Designing a minibinder for thioredoxin TrxC

How does a helical binder grip a site built largely from loops? On thioredoxin TrxC from Hyphomicrobiales, the site mixes a tryptophan, prolines and glycines with charges of both signs. A partner has to cover the nonpolar surface while paying for the water it strips from polar groups.

The target sequence: MSGPTLFTCASCGRKNRAPEGKPLEAARCGVCKTPLFADHPADVDEATFKRIAGGDDLPVVVDVWAPWCGPCRTMAPAFAQAAETMKGRMRFIKVNADTAPGLMQAYGIQGIPTMLMFKGGTLVNRVSGALPAGQIVSWASQGA

The starting binder, 80 residues long: HMSRGEEMRMIRRTIRRIERIMRILERRYRRVQRLKERNKGDGRLVKRLQMRLTELHNAAFRARMKRIILKLRLKELKAM

Modelled complex:
């Protein structure tokens, strides 16, 4: 009895349940109607990150980036492609390091881009450096 | 022992030093990047220069994070 049941809307913060009889990847927020698995990963603030990583039943993959970081911008399309590949099985979100210094301190992040993977509020995997989409998928699948 | 005003002055001095370090790191990054471009036919040198670029990038990241934390502390002290 381990199927995902709850996940947080990255747009409005409301918790949502997996729809009965529908693919999870097609789900929309019951309140704001935003797709819960958007075409590209949501860029969220530190507070929203905590709600998703701590409260979602699906594994959460986090790209820690910043606008001034060239390698981060180069990886962004690969991260989005990995998110599309794993849509419905994992959540992919982005957090701007410039606006989340508490996250950087809490997880000892020494450089960006860095990806973190959470299951049930617990950090289960991390990797630093830009990766192509196939390697992001492989890395995330190993943490699952 | 340190008064609020003394702590704020020390934080401001530290921020200025960090900003100087960030400019130095940026200049070094650009120089190493140019060296890598000029030497792109030398695979061993290119790999070593790429490692150096990564080190400089990460040092700049750490300096930037420290500056952000100090600015938040300064904002807290101003609000007291």
């Amino acid at each position: 009895m381990s199927g995902p049941t709850l996940f947080t809307c990255a747009s409005c913060g409301r918790k949502n349940r997996a729809p009965e009889g529908k693919p999870l990847e097609a789900a929309r927020c019951g309140v704001c109607k935003t797709p819960l698995f958007a075409d590209h990963p949501a860029d969220v603030d530190e507070a929203t990150f905590k709600r998703i990583a701590g409260g979602d039943d699906l594994p959460v993959v986090v790209d820690v980036w910043a606008p001034w970081c060239g390698p981060c911008r180069t990886m962004a399309p690969a991260f989005a492609q990995a998110a599309e590949t794993m849509k419905g099985r994992m959540r992919f979100i982005k957090v701007n390091a410039d606006t989340a210094p508490g996250l950087m301190q809490a997880y000892g992040i020494q450089g960006i881009p860095t990806m973190l993977m959470f299951k049930g509020g617990t950090l289960v995997n991390r990797v630093s450096g830009a990766l192509p989409a196939g390697q992001i998928v492989s890395w995330a699948s190993q943490g699952a | 022992h340190m008064s609020r005003g003394e702590e704020m002055r020390m934080i401001r001095r530290t921020i200025r030093r960090i900003e100087r370090i960030m400019r130095i790191l940026e200049r070094r990054y650009r120089r190493v990047q140019r060296l890598k471009e000029r030497n792109k036919g030398d695979g061993r040198l290119v790999k070593r220069l790429q490692m150096r670029l990564t080190e400089l990038h990460n040092a700049a990241f750490r300096a930037r994070m420290k500056r952000i934390i100090l600015k938040l502390r300064l904002k807290e002290l101003k609000a007291m």

All structures and binding outcomes here come from computation, not measurement.

At the start, the binder's second helix carries the interface, with F61 lying against target W68, M104 and the loop from I109 to I112. Each candidate makes replacements in the template, the best binder so far. Residues belong to the binder unless marked as the target's.

Problem: In the second helix, R62 rests on target Q110 and L72 grazes target P101. What does R62->G/L72->I do?

Solution: The pair is predicted to be very harmful, and the template stays. The model finds no reliable placement for the binder. Glycine may loosen the helix as well as give up a contact, but this candidate cannot separate the two replacements.

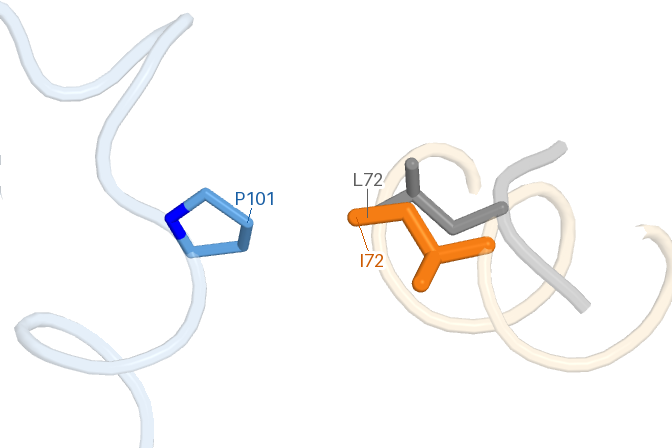
L72->I beside target P101, with the old side chain in gray, the new one in orange and the target in blue. Dashes in these pictures mark polar contacts in a single prediction; the text goes by what most predictions agree on, which may be fewer bonds.

Problem: R28, in the first helix, has no lasting contact with the target. Does R28->L matter?

Solution: It is predicted to be harmless but no help, and is not kept. H57 picks up a contact with target W68, while the leucine stays out of the interface, which probably explains the tolerance.

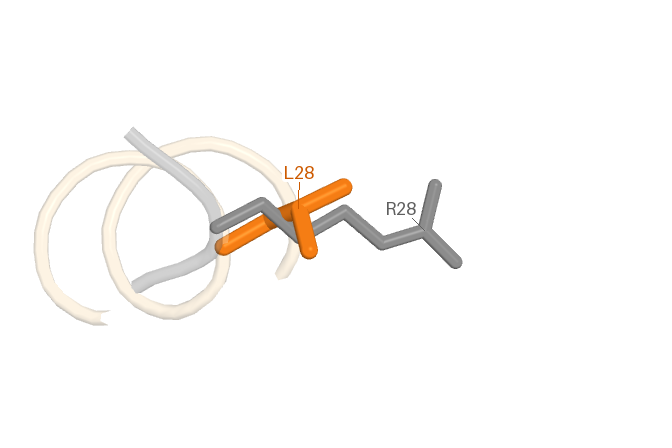
R28->L, with no target residue near enough to draw.

Problem: N58, in the second helix, brushes target Q110, G111 and I112. How does N58->D fare?

Solution: Computed binding goes down sharply, so N58 stays. No dependable complex emerges. The two side chains are almost the same shape, so the likely cost is a negative charge beside a loop with no positive side chain to balance it.

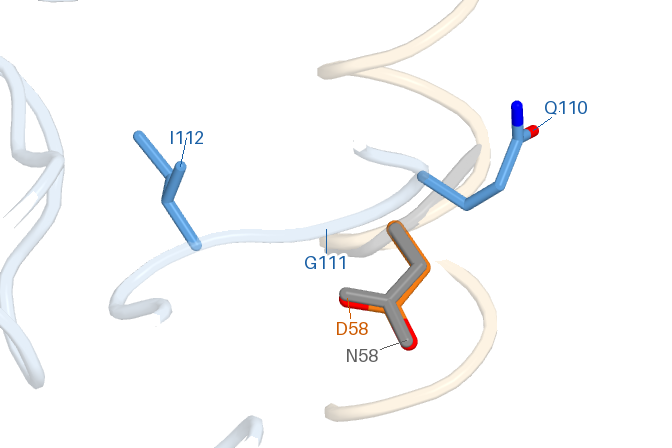
N58->D beside target Q110, G111 and I112.

Problem: In the second helix, R64 lies on target W68 and forms a salt bridge with target D98, while L72 grazes target P101. What follows from R64->H/L72->I?

Solution: The candidate ranks higher and becomes the template. H64 sits against target W68 and A97, and I72 against target P101 and Q105. The binder shifts, bringing M22 and E26 onto target W68 and Y29 onto target G70. In exchange, F61 leaves target I109, and M65 leaves target A97 and M104. Recruiting the first helix seems to outweigh these losses and that of the salt bridge. Since I72 is tolerated here, glycine becomes the main suspect in the first candidate.

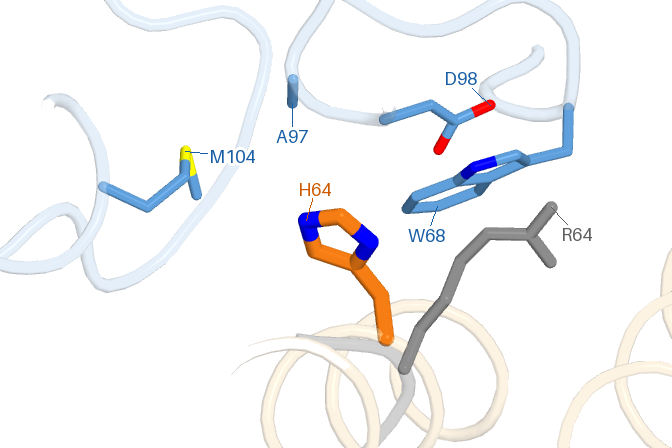
R64->H among target W68, A97, D98 and M104.

Problem: Q33, in the first helix, just reaches target R73, and R67, in the second, forms a salt bridge with target D98. What about Q33->I/R67->M?

Solution: Predicted affinity is lower, and the template stands. I33 has no stable contact and M67 only skims target D98. H64 now touches and hydrogen-bonds to that aspartate, perhaps too little to replace the charge pair, though I33 may share the blame.

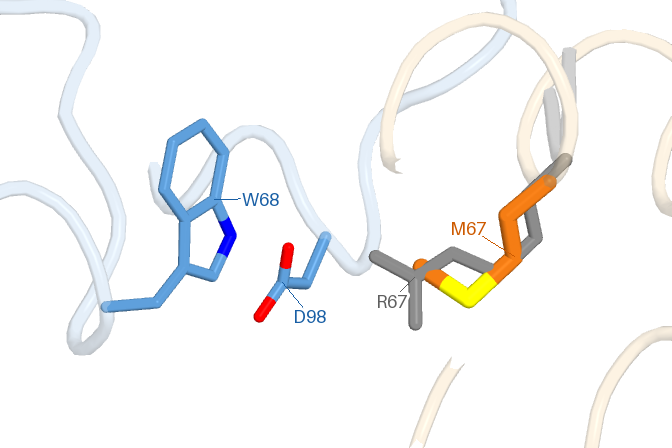
R67->M near target W68 and D98.

Problem: R30, in the first helix, lies against the like-charged target R73, and A60, in the second, touches target W68. What does R30->W/A60->W bring?

Solution: By the model, this candidate is far less likely to bind, and it is dropped. Its placement is too uncertain to read contacts from. One or both tryptophans may be too bulky for the space.

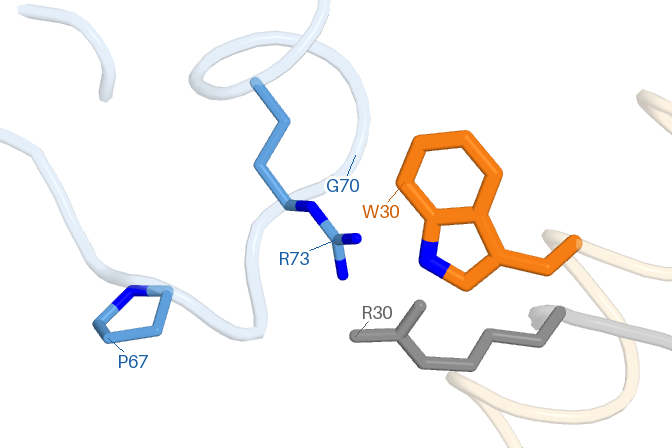
R30->W near target P67, G70 and R73.

Problem: Y29 covers target G70. H57, in the second helix, touches target C69 and P71 and hydrogen-bonds to the backbone of target I112. How does Y29->N/H57->Y rank?

Solution: It ranks far lower, with no trustworthy bound arrangement, and is discarded. The longer tyrosine probably cannot reproduce histidine's hydrogen bond, and asparagine offers less surface to lay over a glycine. Either change could be responsible.

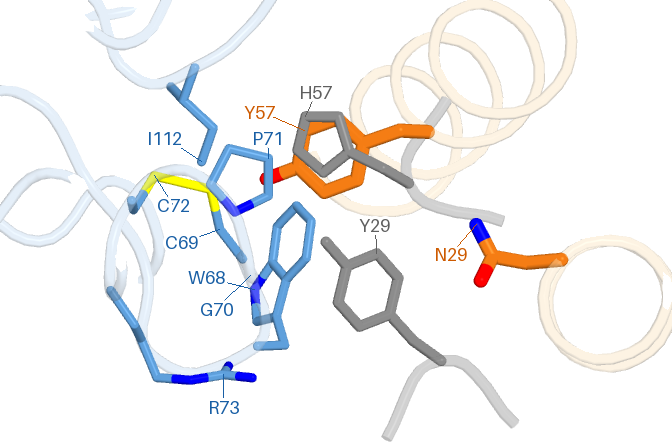
Y29->N/H57->Y with the target stretch from W68 to R73 and target I112.

Problem: H64 sits against target W68 and A97. What happens with H64->R alone?

Solution: Computed binding goes down, so H64 remains. Arginine restores its salt bridge to target D98, and the binder shifts again: F61 and M65 regain their earlier contacts while M22, E26 and Y29 lose theirs. This ties the shift to position 64 and suggests that a shorter side chain there lets the first helix engage.

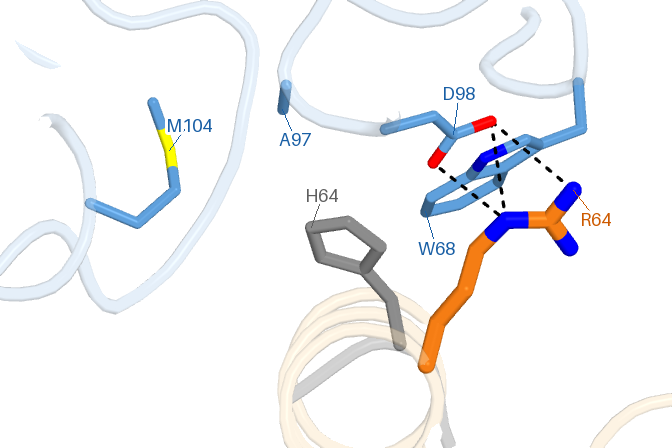
H64->R among target W68, A97, D98 and M104.

Problem: E26 leans on target W68, while H57 meets target C69, P71 and the I112 backbone. What is the effect of E26->V/H57->V?

Solution: Predicted affinity is much lower, and neither valine is kept. V26 still touches target W68, but V57 retains only target P71. A valine side chain cannot hydrogen-bond, so the lost backbone link is a plausible cause, although it is not tested alone.

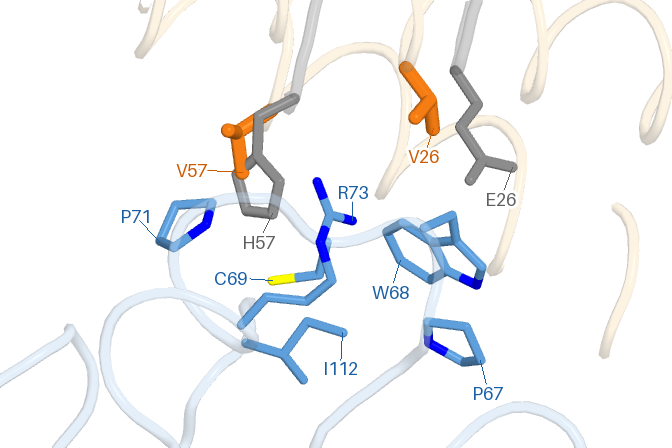
E26->V/H57->V with target residues including W68, C69, P71 and I112.

Problem: E26 and Y29 rest on target W68 and G70, respectively. How does E26->L/Y29->D compare?

Solution: The pair is predicted to be harmful, leaving the template unchanged. L26 stays on target W68, while D29 trades the glycine contact for a salt bridge with target R73. A charge pair competing with water may be worth less than a ring lying close to the backbone, though L26 could also contribute.

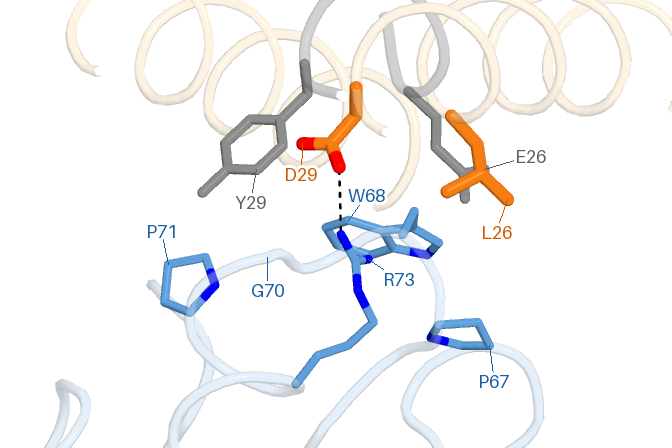
E26->L/Y29->D with target residues including W68, G70 and R73.

Problem: A60 touches target W68 with its small side chain. What does A60->Q do?

Solution: Computed binding goes up, and Q60 enters the template. Glutamine keeps the contact with target W68 and hydrogen-bonds to its backbone. H57 also settles against target I112, and H64 gains a hydrogen bond to target D98. The flexible, neutral amide likely helps by reaching a polar group that alanine's methyl cannot satisfy.

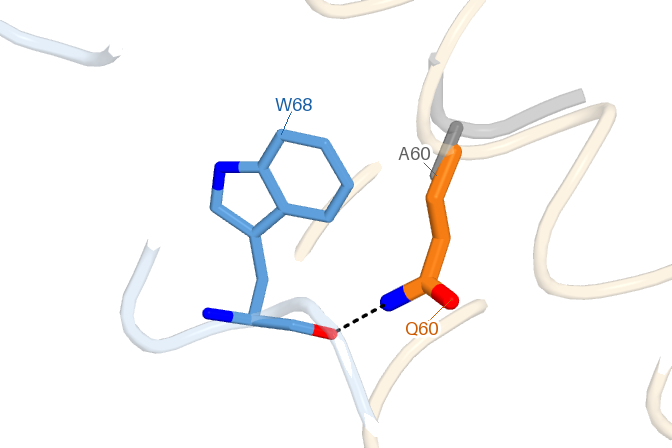
A60->Q beside target W68.

Problem: H57 touches target C69, P71 and I112, Q60 touches target W68, and both hydrogen-bond to the target's backbone. Where does H57->I/Q60->W rank?

Solution: It ranks far lower and is set aside. The model cannot settle on a complex. Larger or less polar side chains probably sacrifice both backbone bonds, and tryptophan may again crowd position 60.

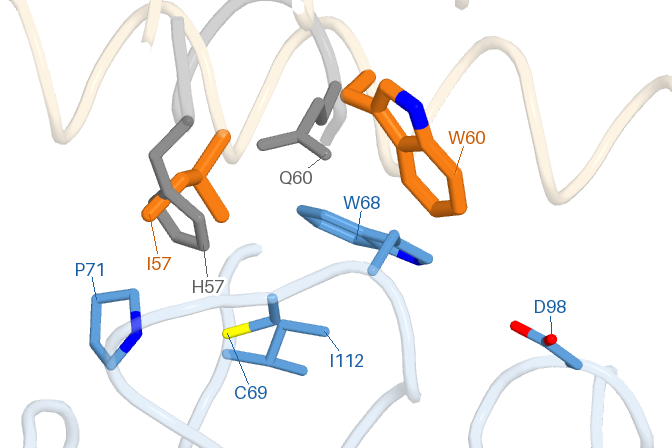
H57->I/Q60->W with target W68, C69, P71, D98 and I112.

Problem: R30 sits near the positive target R73, and Q60 bonds to the backbone of target W68. What comes of R30->Y/Q60->E?

Solution: The model makes this candidate much less likely to bind, so the template holds. Y30 touches and hydrogen-bonds to target R73, while E60 stays against target W68 without the backbone bond. Charged glutamate cannot donate a hydrogen bond and is costly to bury, which may mask any benefit from the tyrosine.

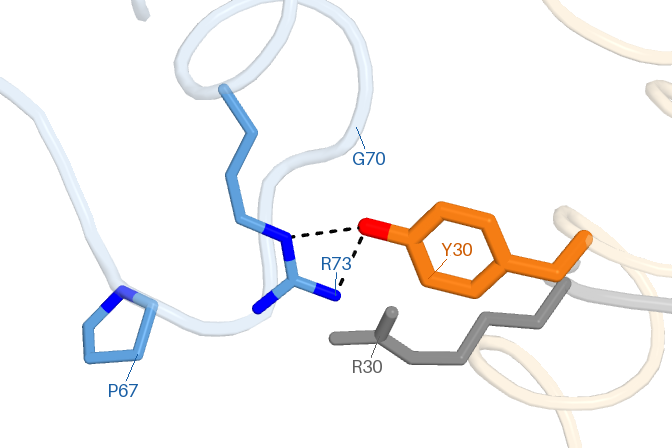
R30->Y near target P67, G70 and R73.

Problem: H64 touches target W68 and A97 and hydrogen-bonds to target D98. One helical turn along, I68 rests on target P101. What does H64->S/I68->Q do?

Solution: The pair is predicted to be helpful and joins the template. S64 keeps only the contact with target W68, while Q68 stays on target P101 and hydrogen-bonds to the backbone of target A97. Serine may leave room for that bond, but neither replacement can be credited alone.

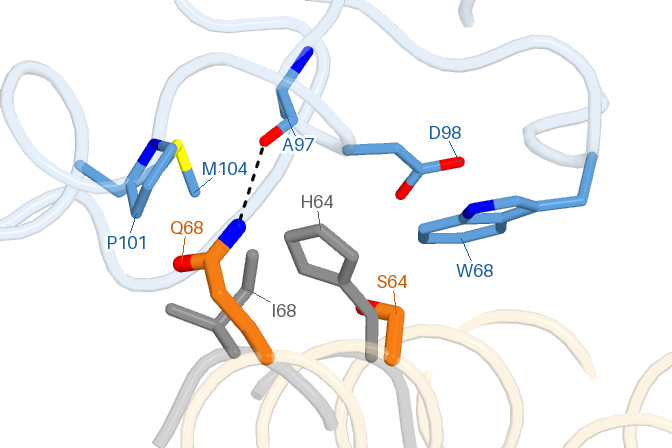
H64->S/I68->Q with target W68, A97, D98, P101 and M104.

Problem: I24, in the first helix, makes no consistent contact, and I72 touches target P101. Does I24->R/I72->L change anything?

Solution: Predicted affinity is about the same, and the template is retained. R24 stays clear of the target and L72 still meets target P101, which appears to accept either nonpolar isomer.

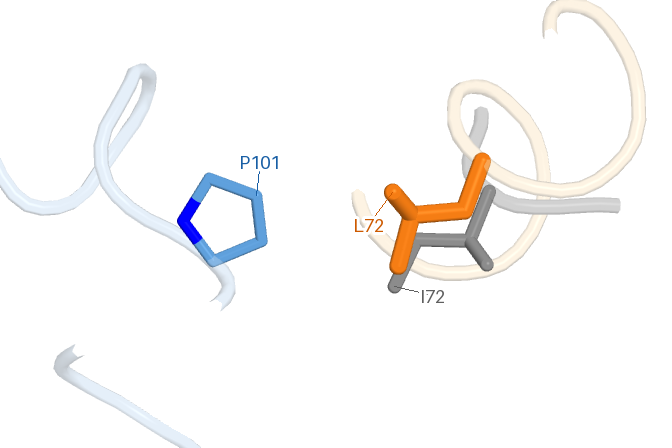
I72->L beside target P101.

Problem: R28 has no regular partner on the target. How does R28->Q fare?

Solution: Computed binding holds roughly level, and R28 stays. Like leucine, glutamine finds no partner, consistent with a position outside the interface.

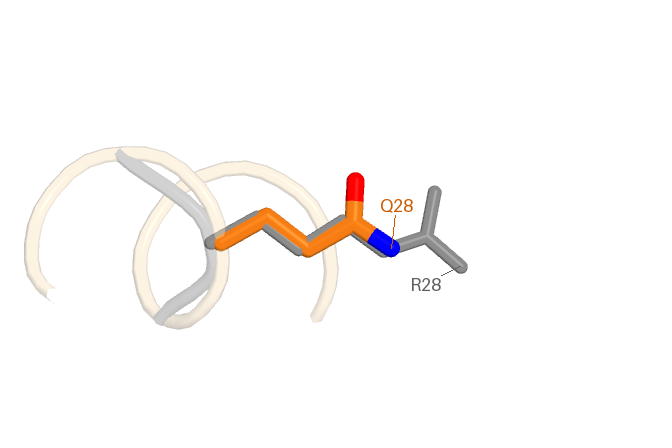
R28->Q, with no target residue within drawing range.

The best design carries A60->Q/R64->S/I68->Q/L72->I. It ranks far higher than the starting binder, and its interface is predicted with confidence.

Its sequence: HMSRGEEMRMIRRTIRRIERIMRILERRYRRVQRLKERNKGDGRLVKRLQMRLTELHNAQFRASMKRQILKIRLKELKAM

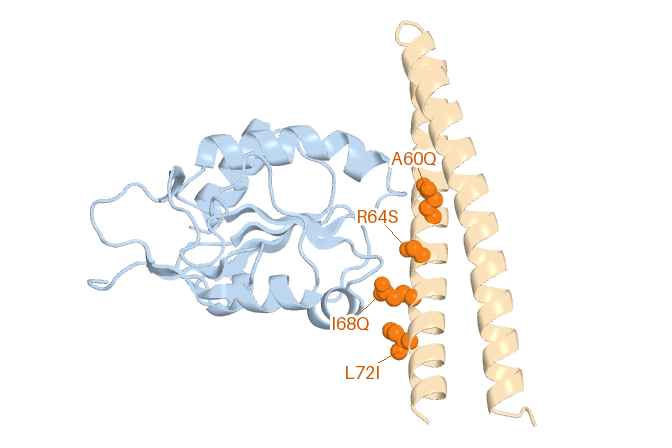
The whole complex, with the target in pale blue, the binder in pale orange and side chains that differ from the start as orange spheres.

The predictions favor surrounding target W68 from both helices, using M22, E26, Q60, F61 and S64. The favored design also lays the aromatic Y29 over target G70 and P71, and F61 against target M104 and Q110 to I112. Polar side chains that reach the target's backbone appear central: H57 to target I112, Q60 to target W68 and Q68 to target A97. The model prefers a side chain shorter than arginine at 64 and seems to favor a positive one at 67, facing target D98. Isoleucine or leucine serves at 72, and positions 24 and 28 tolerate the replacements tried.

The predictions disfavor aspartate at 58. On the weaker evidence of paired replacements, they also disfavor glycine at 62, tryptophan or glutamate at 60, and giving up H57 or Y29. A new salt bridge is not expected to pay when it costs the first helix its contacts.